# Reading a minibinder's interface with a KTSC domain protein, swap by swap

The starting design is a 70-residue minibinder that rests its first and third helices against a KTSC domain-containing protein from Solirubrobacter.

Target sequence, possibly one domain of the protein: MKRVEWQPCSSAAIDRYRYRAGALEIVFADSDEYYTFPCSEMLYEEFLVAPSKGRFVNGVLKPHAETLGWTPTPKPL

Starting binder: MKKLSPKDRKRLEILLKYYDVDEGDFEKYYDKFEKLKEELGMPEISIEDAMFLVIRFARAMQRLAELLNQ

Structure prediction before any mutation:
Amino acid sequence: MKRVEWQPCSSAAIDRYRYRAGALEIVFADSDEYYTFPCSEMLYEEFLVAPSKGRFVNGVLKPHAETLGWTPTPKPL
Amino acid sequence: MKKLSPKDRKRLEILLKYYDVDEGDFEKYYDKFEKLKEELGMPEISIEDAMFLVIRFARAMQRLAELLNQ
């Protein structure tokens, strides 16, 4: 079944997230879709402790994906 | 300390900016970290993970110095 469950988030920008297989999946607030970001375990640990997870996504995760030639595409829940 | 691909250099710039870490400090700690890895026979890790460890360390060292000087 599902071994990795969605984690609720108290961020105004992020509803929930889930980490698996070197990727961080994020459902933003008021959305039926999720985005996938390439994300090492160490980068995920930084996301977990970030004072503002929304700022971490915009300042770190999105630029990081760009350096890999990755364009996150939303997928339906 | 200099053999970063253009991609890795851009990644480093992202992290230094986000964490407000001086590049000179990062380079100094990174060089020492690489020497220590070699001396201890530590397994190789990705350049991305090494950057994170060194940035975490640089931030921690700054905080520790502040506490010790109070």

On binder helix 1, K10 and R11 lean on target T67, with R11 also reaching target H64. I14 meets target P63, Y18 lies across target F56, G59 and V60, and Y19 hydrogen-bonds to target E46. On helix 3, D49, F52 and L53 gather around target M42, while R56 forms salt bridges with target E45 and E46.

All structures and binding effects here are computed predictions, not experimental findings. Each round makes swaps in the parent, the best binder so far.

## Round 1: E48N

Binder E48, on helix 3, grazes target S40, L43 and H64. What does E48N do to affinity?

Prediction: Modelled affinity falls sharply. No reliable binding pose emerges, suggesting that glutamate's charge or reach matters despite its light contacts.

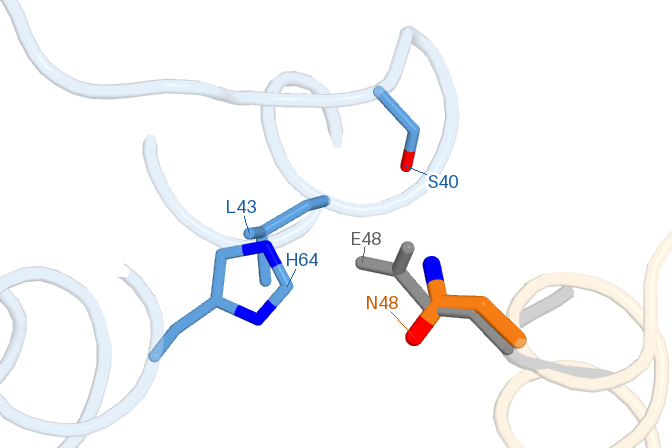
E48N overlaid on the parent's pose, with the old side chain gray, the new one orange, and target S40, L43 and H64 blue. These views use one predicted model apiece and draw its polar contacts as dashes; the text counts only contacts that most of the models share.

## Round 2: K7E/I14V/L53K

K7, on helix 1, brushes target T67, I14 rests on target P63, and L53 on target M42. What is the expected effect of K7E/I14V/L53K?

Prediction: It is expected to diminish binding. The pose becomes uncertain. Lost hydrophobic packing could contribute, but no single swap can be blamed.

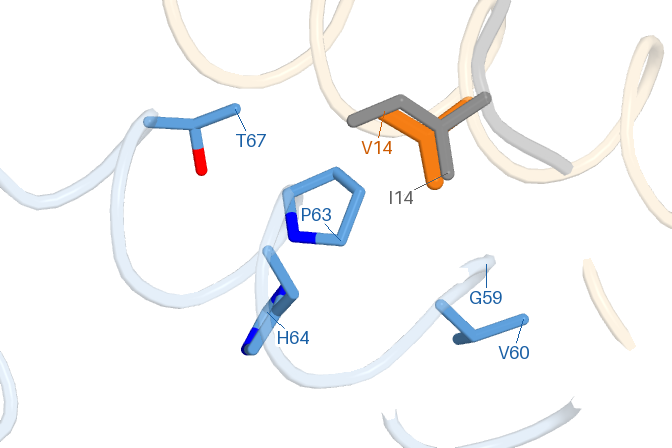
I14V beside target V60, P63 and H64.

## Round 3: E48Q

E48 sits lightly against target S40, L43 and H64. After E48Q, how well does the design bind?

Prediction: Probably far less well than the parent. The binder finds no dependable placement. Glutamine keeps glutamate's length, so the missing negative charge is the likelier problem with both amides.

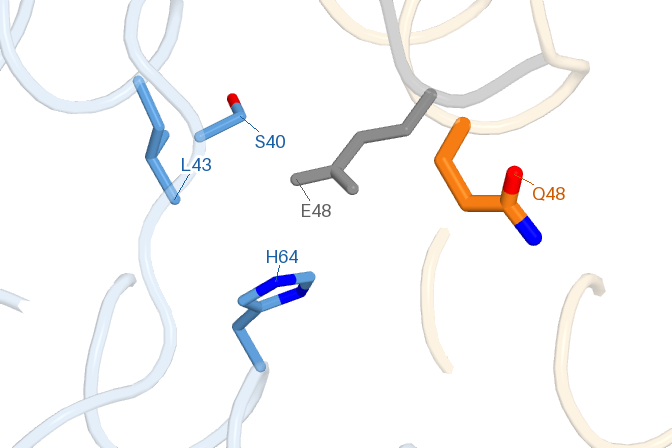
E48Q near target S40, L43 and H64.

## Round 4: I14L/F52W

I14 touches target P63, while F52 covers target M42, L43 and E46. How does I14L/F52W affect affinity?

Prediction: Computed affinity drops steeply. There is no convincing pose. Tryptophan may be too bulky, or leucine's different branching may fit poorly.

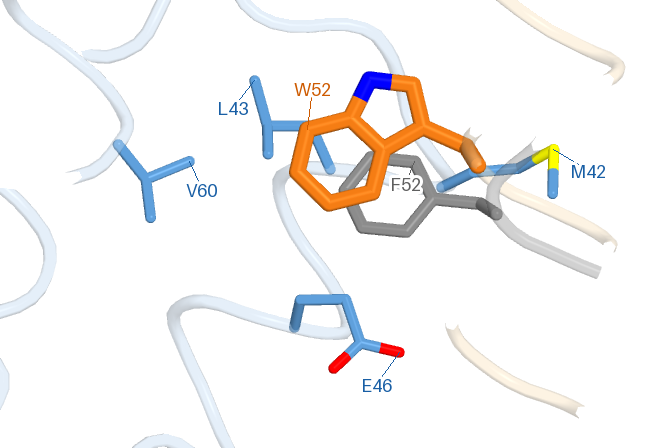
F52W with target M42, L43 and E46.

## Round 5: I14F/L15A

I14 lies against target P63, and its neighbor L15 just reaches target V60. What should we expect from I14F/L15A?

Prediction: Binding is expected to weaken greatly. The complex is unresolved, so crowding by phenylalanine and lost support from leucine both remain guesses.

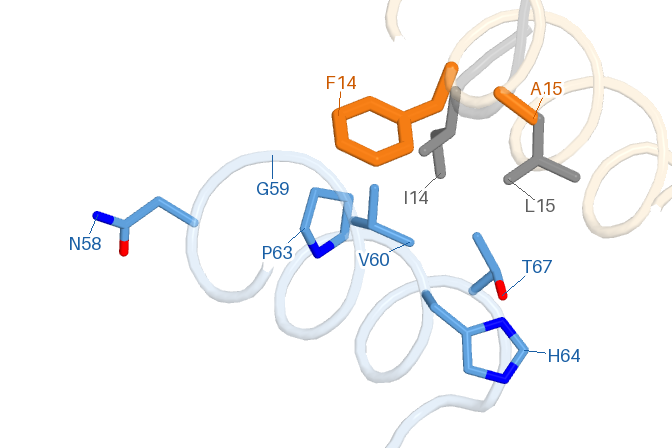
I14F/L15A overlaid on the parent's pose, near target V60 and P63.

## Round 6: Y18Q

Y18 spans target F56, G59 and V60. How well does the design bind with Y18Q?

Prediction: Probably much less well. No clear docking arrangement remains. Glycine leaves the target backbone exposed, and a flat ring plausibly covers it better than a flexible, polar amide.

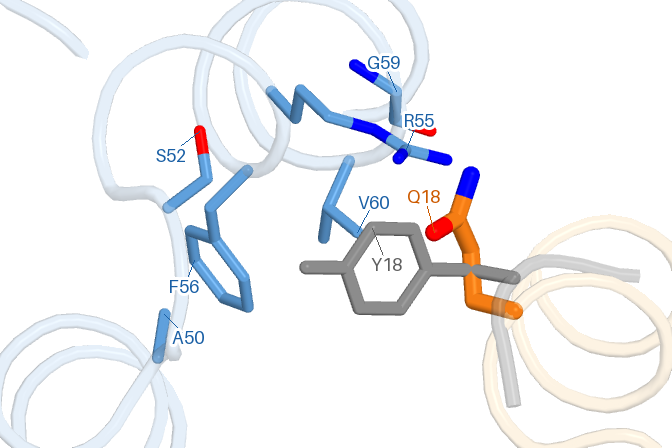
Y18Q overlaid on the parent's pose, near target F56, G59 and V60.

## Round 7: K7R/Y18R

K7 skims target T67, and Y18 covers target F56, G59 and V60. What does K7R/Y18R do to affinity?

Prediction: Modelled affinity decreases greatly. The binder cannot be placed reliably. Given Y18Q, putting a charge in the ring's place is the likelier cause, though K7R is not tested alone.

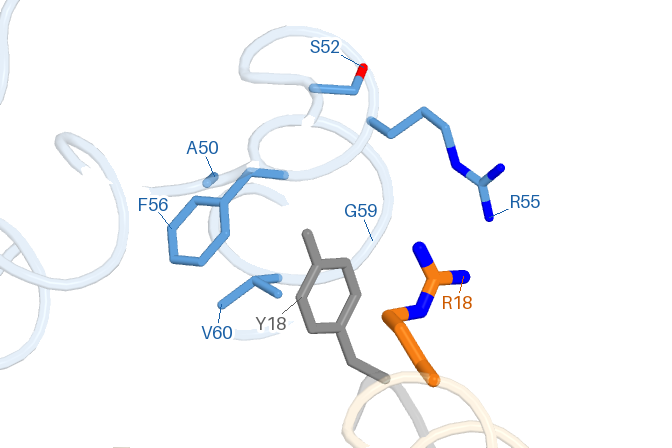
Y18R with target R55, F56 and V60.

## Round 8: R11K

R11 lies along target H64 and T67. What is the expected effect of R11K?

Prediction: It is expected to reduce binding. The pose is uncertain. Lysine is also positive, so charge alone seems insufficient, and arginine's broad, flat tip may supply useful packing.

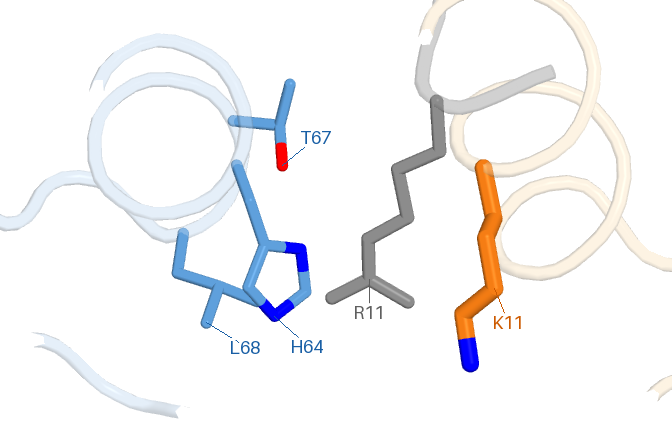
R11K beside target H64, T67 and L68.

## Round 9: L16I/F52I

L16, on helix 1, has no consistent target contact, whereas F52 meets target M42, L43 and E46. After L16I/F52I, how well does the design bind?

Prediction: Probably far less well. No trustworthy complex emerges. The cause could be a disturbed helix 1, altered packing at position 52, or both.

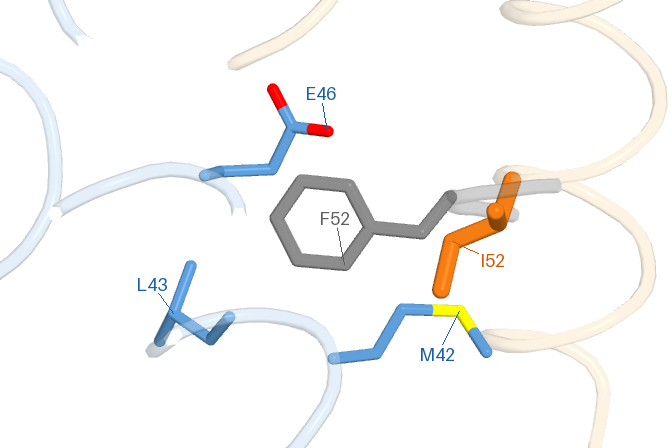
F52I overlaid on the parent's pose, near target M42, L43 and E46.

## Round 10: R11A

R11 reaches target H64 and T67. How does R11A change affinity?

Prediction: Computed affinity decreases. The placement is unclear, and alanine is presumably too short to replace arginine's packing.

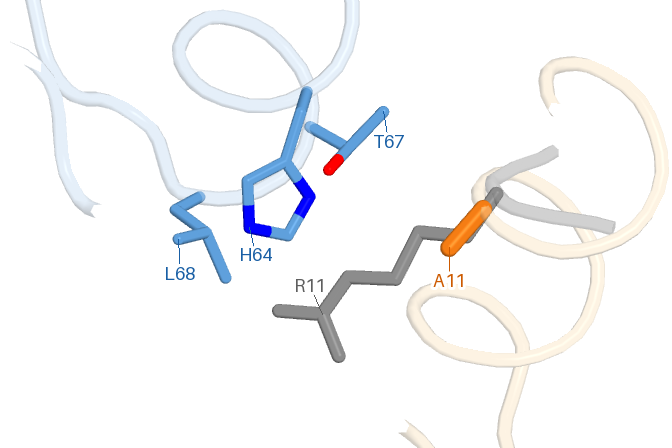
R11A near target H64, T67 and L68.

## Round 11: F52Y

F52 presses against target M42, L43 and E46. What should we expect from the hydroxyl that F52Y adds?

Prediction: Binding is expected to stay about the same. Y52 still meets target M42 and L43 but stops packing against target E46, which gains a salt bridge from binder R59. These changes may offset each other. The starting design remains the parent.

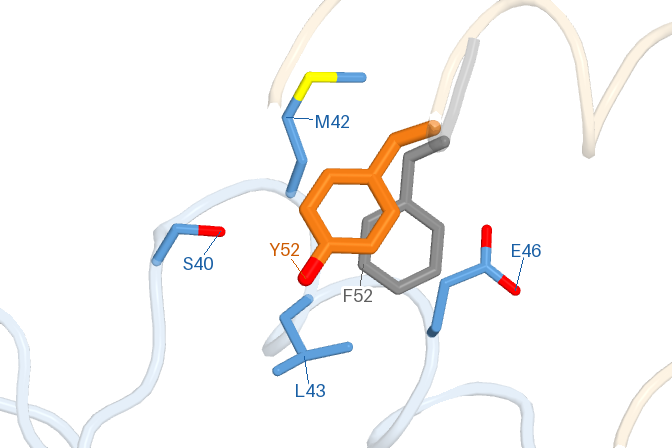
F52Y with target M42, L43 and E46.

## Round 12: K7N

K7 makes only glancing contact with target T67. How well does the design bind after K7N?

Prediction: Probably better than before. N7 touches target T67 just as lightly, so the contacts do not explain the gain. K7N is carried forward.

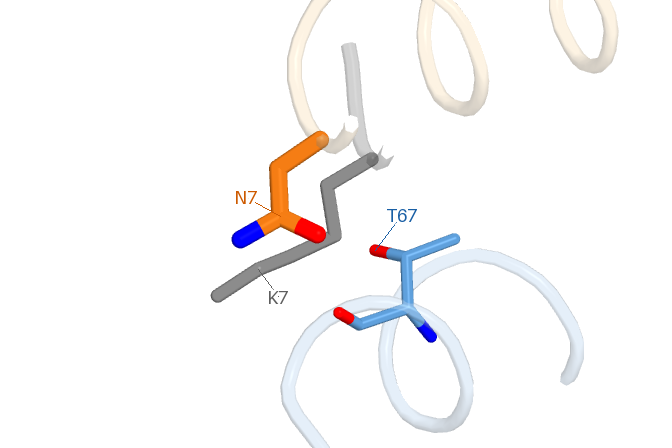
K7N beside target T67.

## Round 13: R11Q/Y18H

In this parent, R11 rests on target H64, and Y18 on target F56, G59 and V60. What does R11Q/Y18H do to affinity?

Prediction: Modelled affinity falls sharply. No credible pose is found. Both replacements are smaller and may cover the target poorly, though their effects cannot be separated.

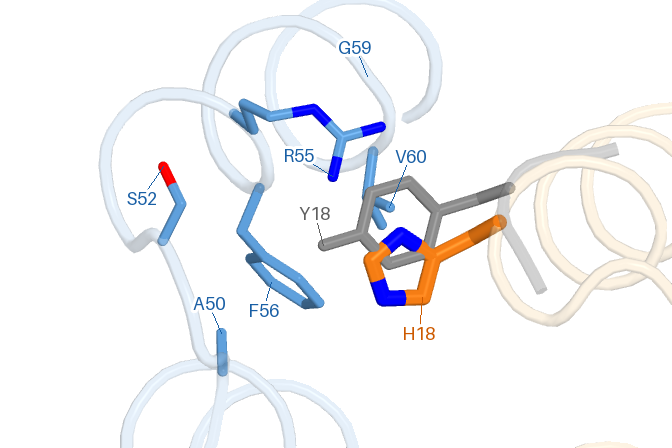
Y18H overlaid on the parent's pose, near target F56, G59 and V60.

## Round 14: L53V

L53 sits against target M42. What is the expected effect of L53V?

Prediction: No appreciable effect is expected. The shorter valine only grazes target M42, suggesting that this contact is secondary. The parent keeps leucine.

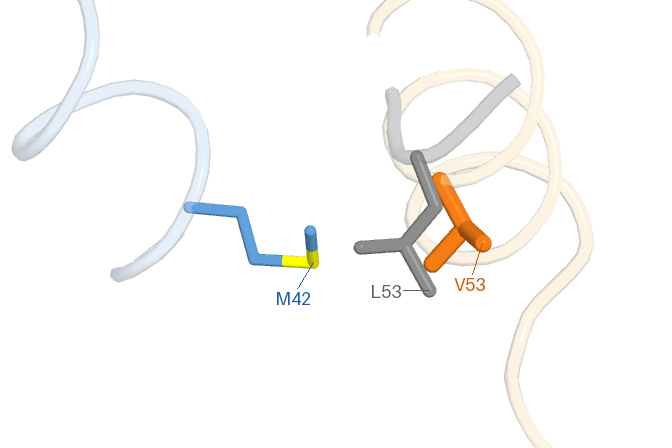
L53V beside target M42.

## Round 15: K10P/Y18W/F52E

K10 leans on target T67, Y18 on target F56, G59 and V60, and F52 on target M42, L43 and E46. After K10P/Y18W/F52E, how well does the design bind?

Prediction: Probably much less well. The pose is undetermined, and each swap is suspect. Proline can break a helix, tryptophan adds bulk, and glutamate brings negative charge to a greasy patch beside target E46.

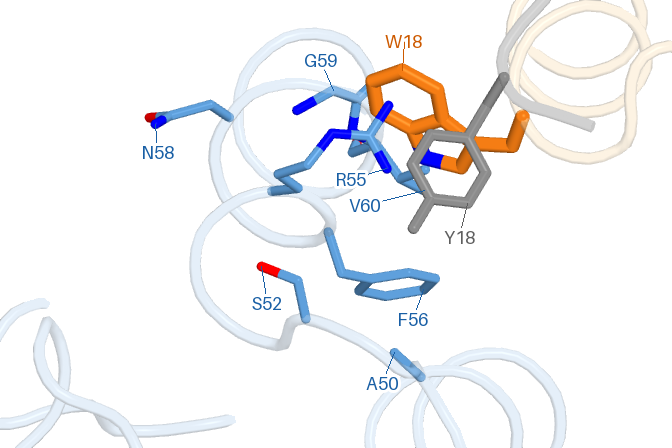
Y18W overlaid on the parent's pose, near target R55, F56 and V60.

## Round 16: E39K/F52I

E39, on helix 2, makes no lasting target contact, while F52 covers target M42, L43 and E46. What should we expect from E39K/F52I?

Prediction: It is expected to enhance binding greatly, and both swaps enter the parent. I52 keeps phenylalanine's partners, and K39 stays off the interface. R11 gains a hydrogen bond to the backbone of target T67, and D49 replaces E48 in hydrogen-bonding to target S40.

Compact isoleucine may let the helices settle differently, or lysine may improve the charge balance. Neither is isolated. F52I also appears in round 9, so its fortunes seem to depend on the accompanying sequence.

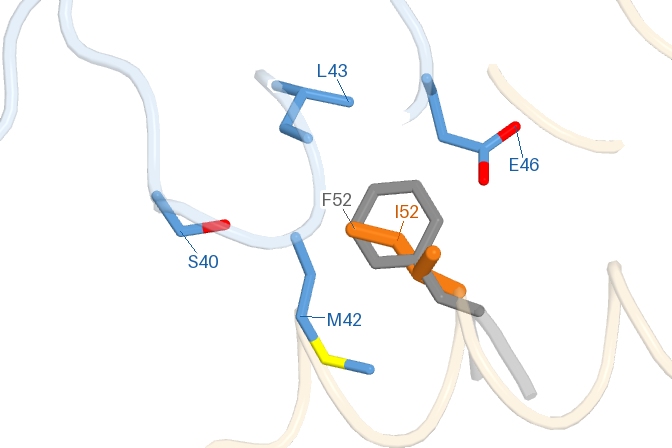
F52I with target S40, M42, L43 and E46.

## Round 17: Y30W

Y30, on helix 2, has no regular partner on the target. How does Y30W affect affinity?

Prediction: Computed affinity shows no discernible change. W30 also stays clear of the target, which probably explains the tolerance. The swap is not kept.

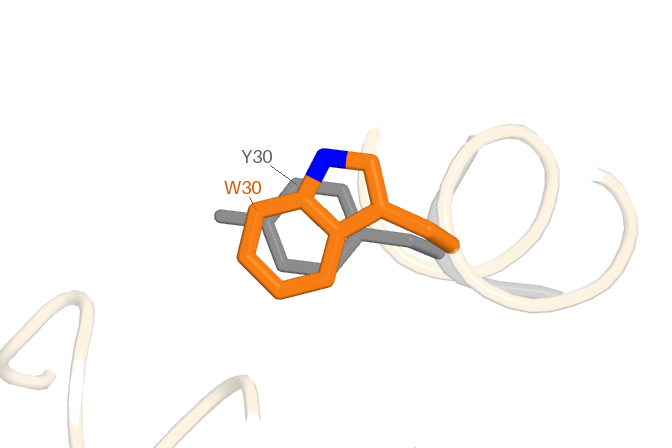
Y30W, with no target residue close enough to draw.

## Round 18: R56H

R56 lies against target M42 and forms salt bridges with target E45 and E46. What is the expected effect of R56H?

Prediction: It is expected to diminish binding, so arginine stays. H56 touches and hydrogen-bonds to target E46, but the salt bridges vanish, likely because histidine is shorter and mostly neutral. N7 takes over R11's hydrogen bond to the backbone of target T67, and Y18 loses its packing against target G59.

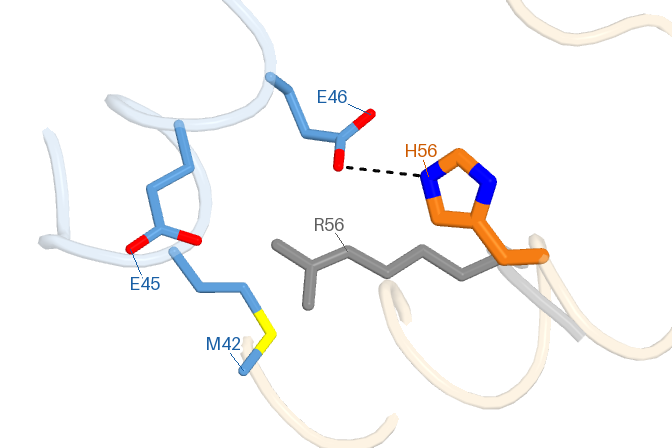
R56H with target M42, E45 and E46.

## Round 19: R11F/E44G/E66R

R11 now hydrogen-bonds to target T67 and rests against target T67 and L68. E44, in a loop, and E66, on helix 3, lack stable target contacts. After R11F/E44G/E66R, how well does the design bind?

Prediction: Probably better than before, and all three swaps are kept. F11 gives up the hydrogen bonds and settles against target L43 and H64, while G44 and R66 remain off the interface. An aromatic ring plausibly suits that leucine and histidine surface, but loop flexibility or overall charge could also contribute.

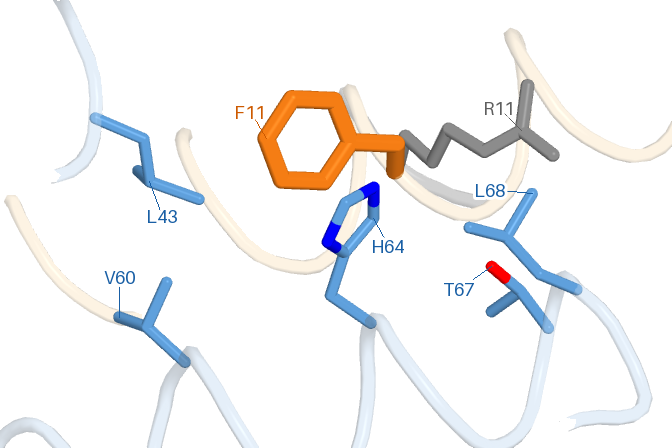
R11F near target L43, H64, T67 and L68.

## The resulting design

The best design comes from round 19 and carries K7N/R11F/E39K/E44G/F52I/E66R. It has a confidently modelled interface and is predicted to bind far better than the start.

Final binder: MKKLSPNDRKFLEILLKYYDVDEGDFEKYYDKFEKLKEKLGMPGISIEDAMILVIRFARAMQRLARLLNQ

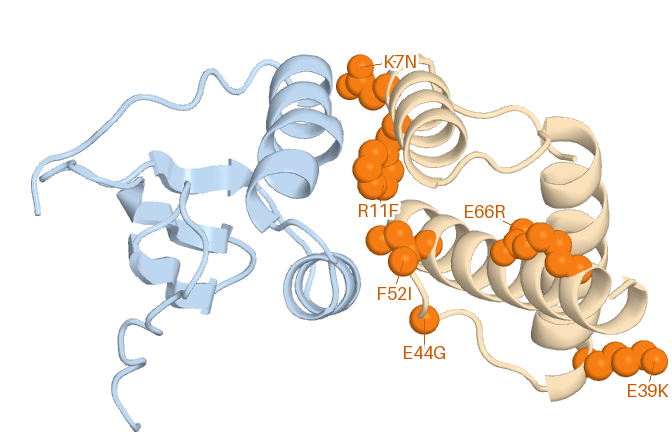
The final complex, with the target pale blue, the binder pale orange, and side chains that differ from the start as orange spheres.

## What this target wants

On binder helix 1, the predictions favor tyrosine at 18, covering target R55, F56, G59 and V60. I14 sits against target V60 and P63, though it is only ever swapped alongside other residues. Position 11 seems to suit a broad, flat group, either arginine or, with its companion swaps, phenylalanine. Asparagine is favored over lysine at 7, for unclear reasons.

On helix 3, they favor a hydrophobic or aromatic side chain at 52 against target M42 and L43, and glutamate at 48, which ends up hydrogen-bonded to target H64. Arginine at 56 complements target E45 and E46, with binder Y19 and R59 also engaging the latter. Positions 30 and 53 tolerate the conservative swaps tried.

The predictions argue against neutral amides at 48, giving up tyrosine at 18, lysine or alanine at 11, and histidine at 56.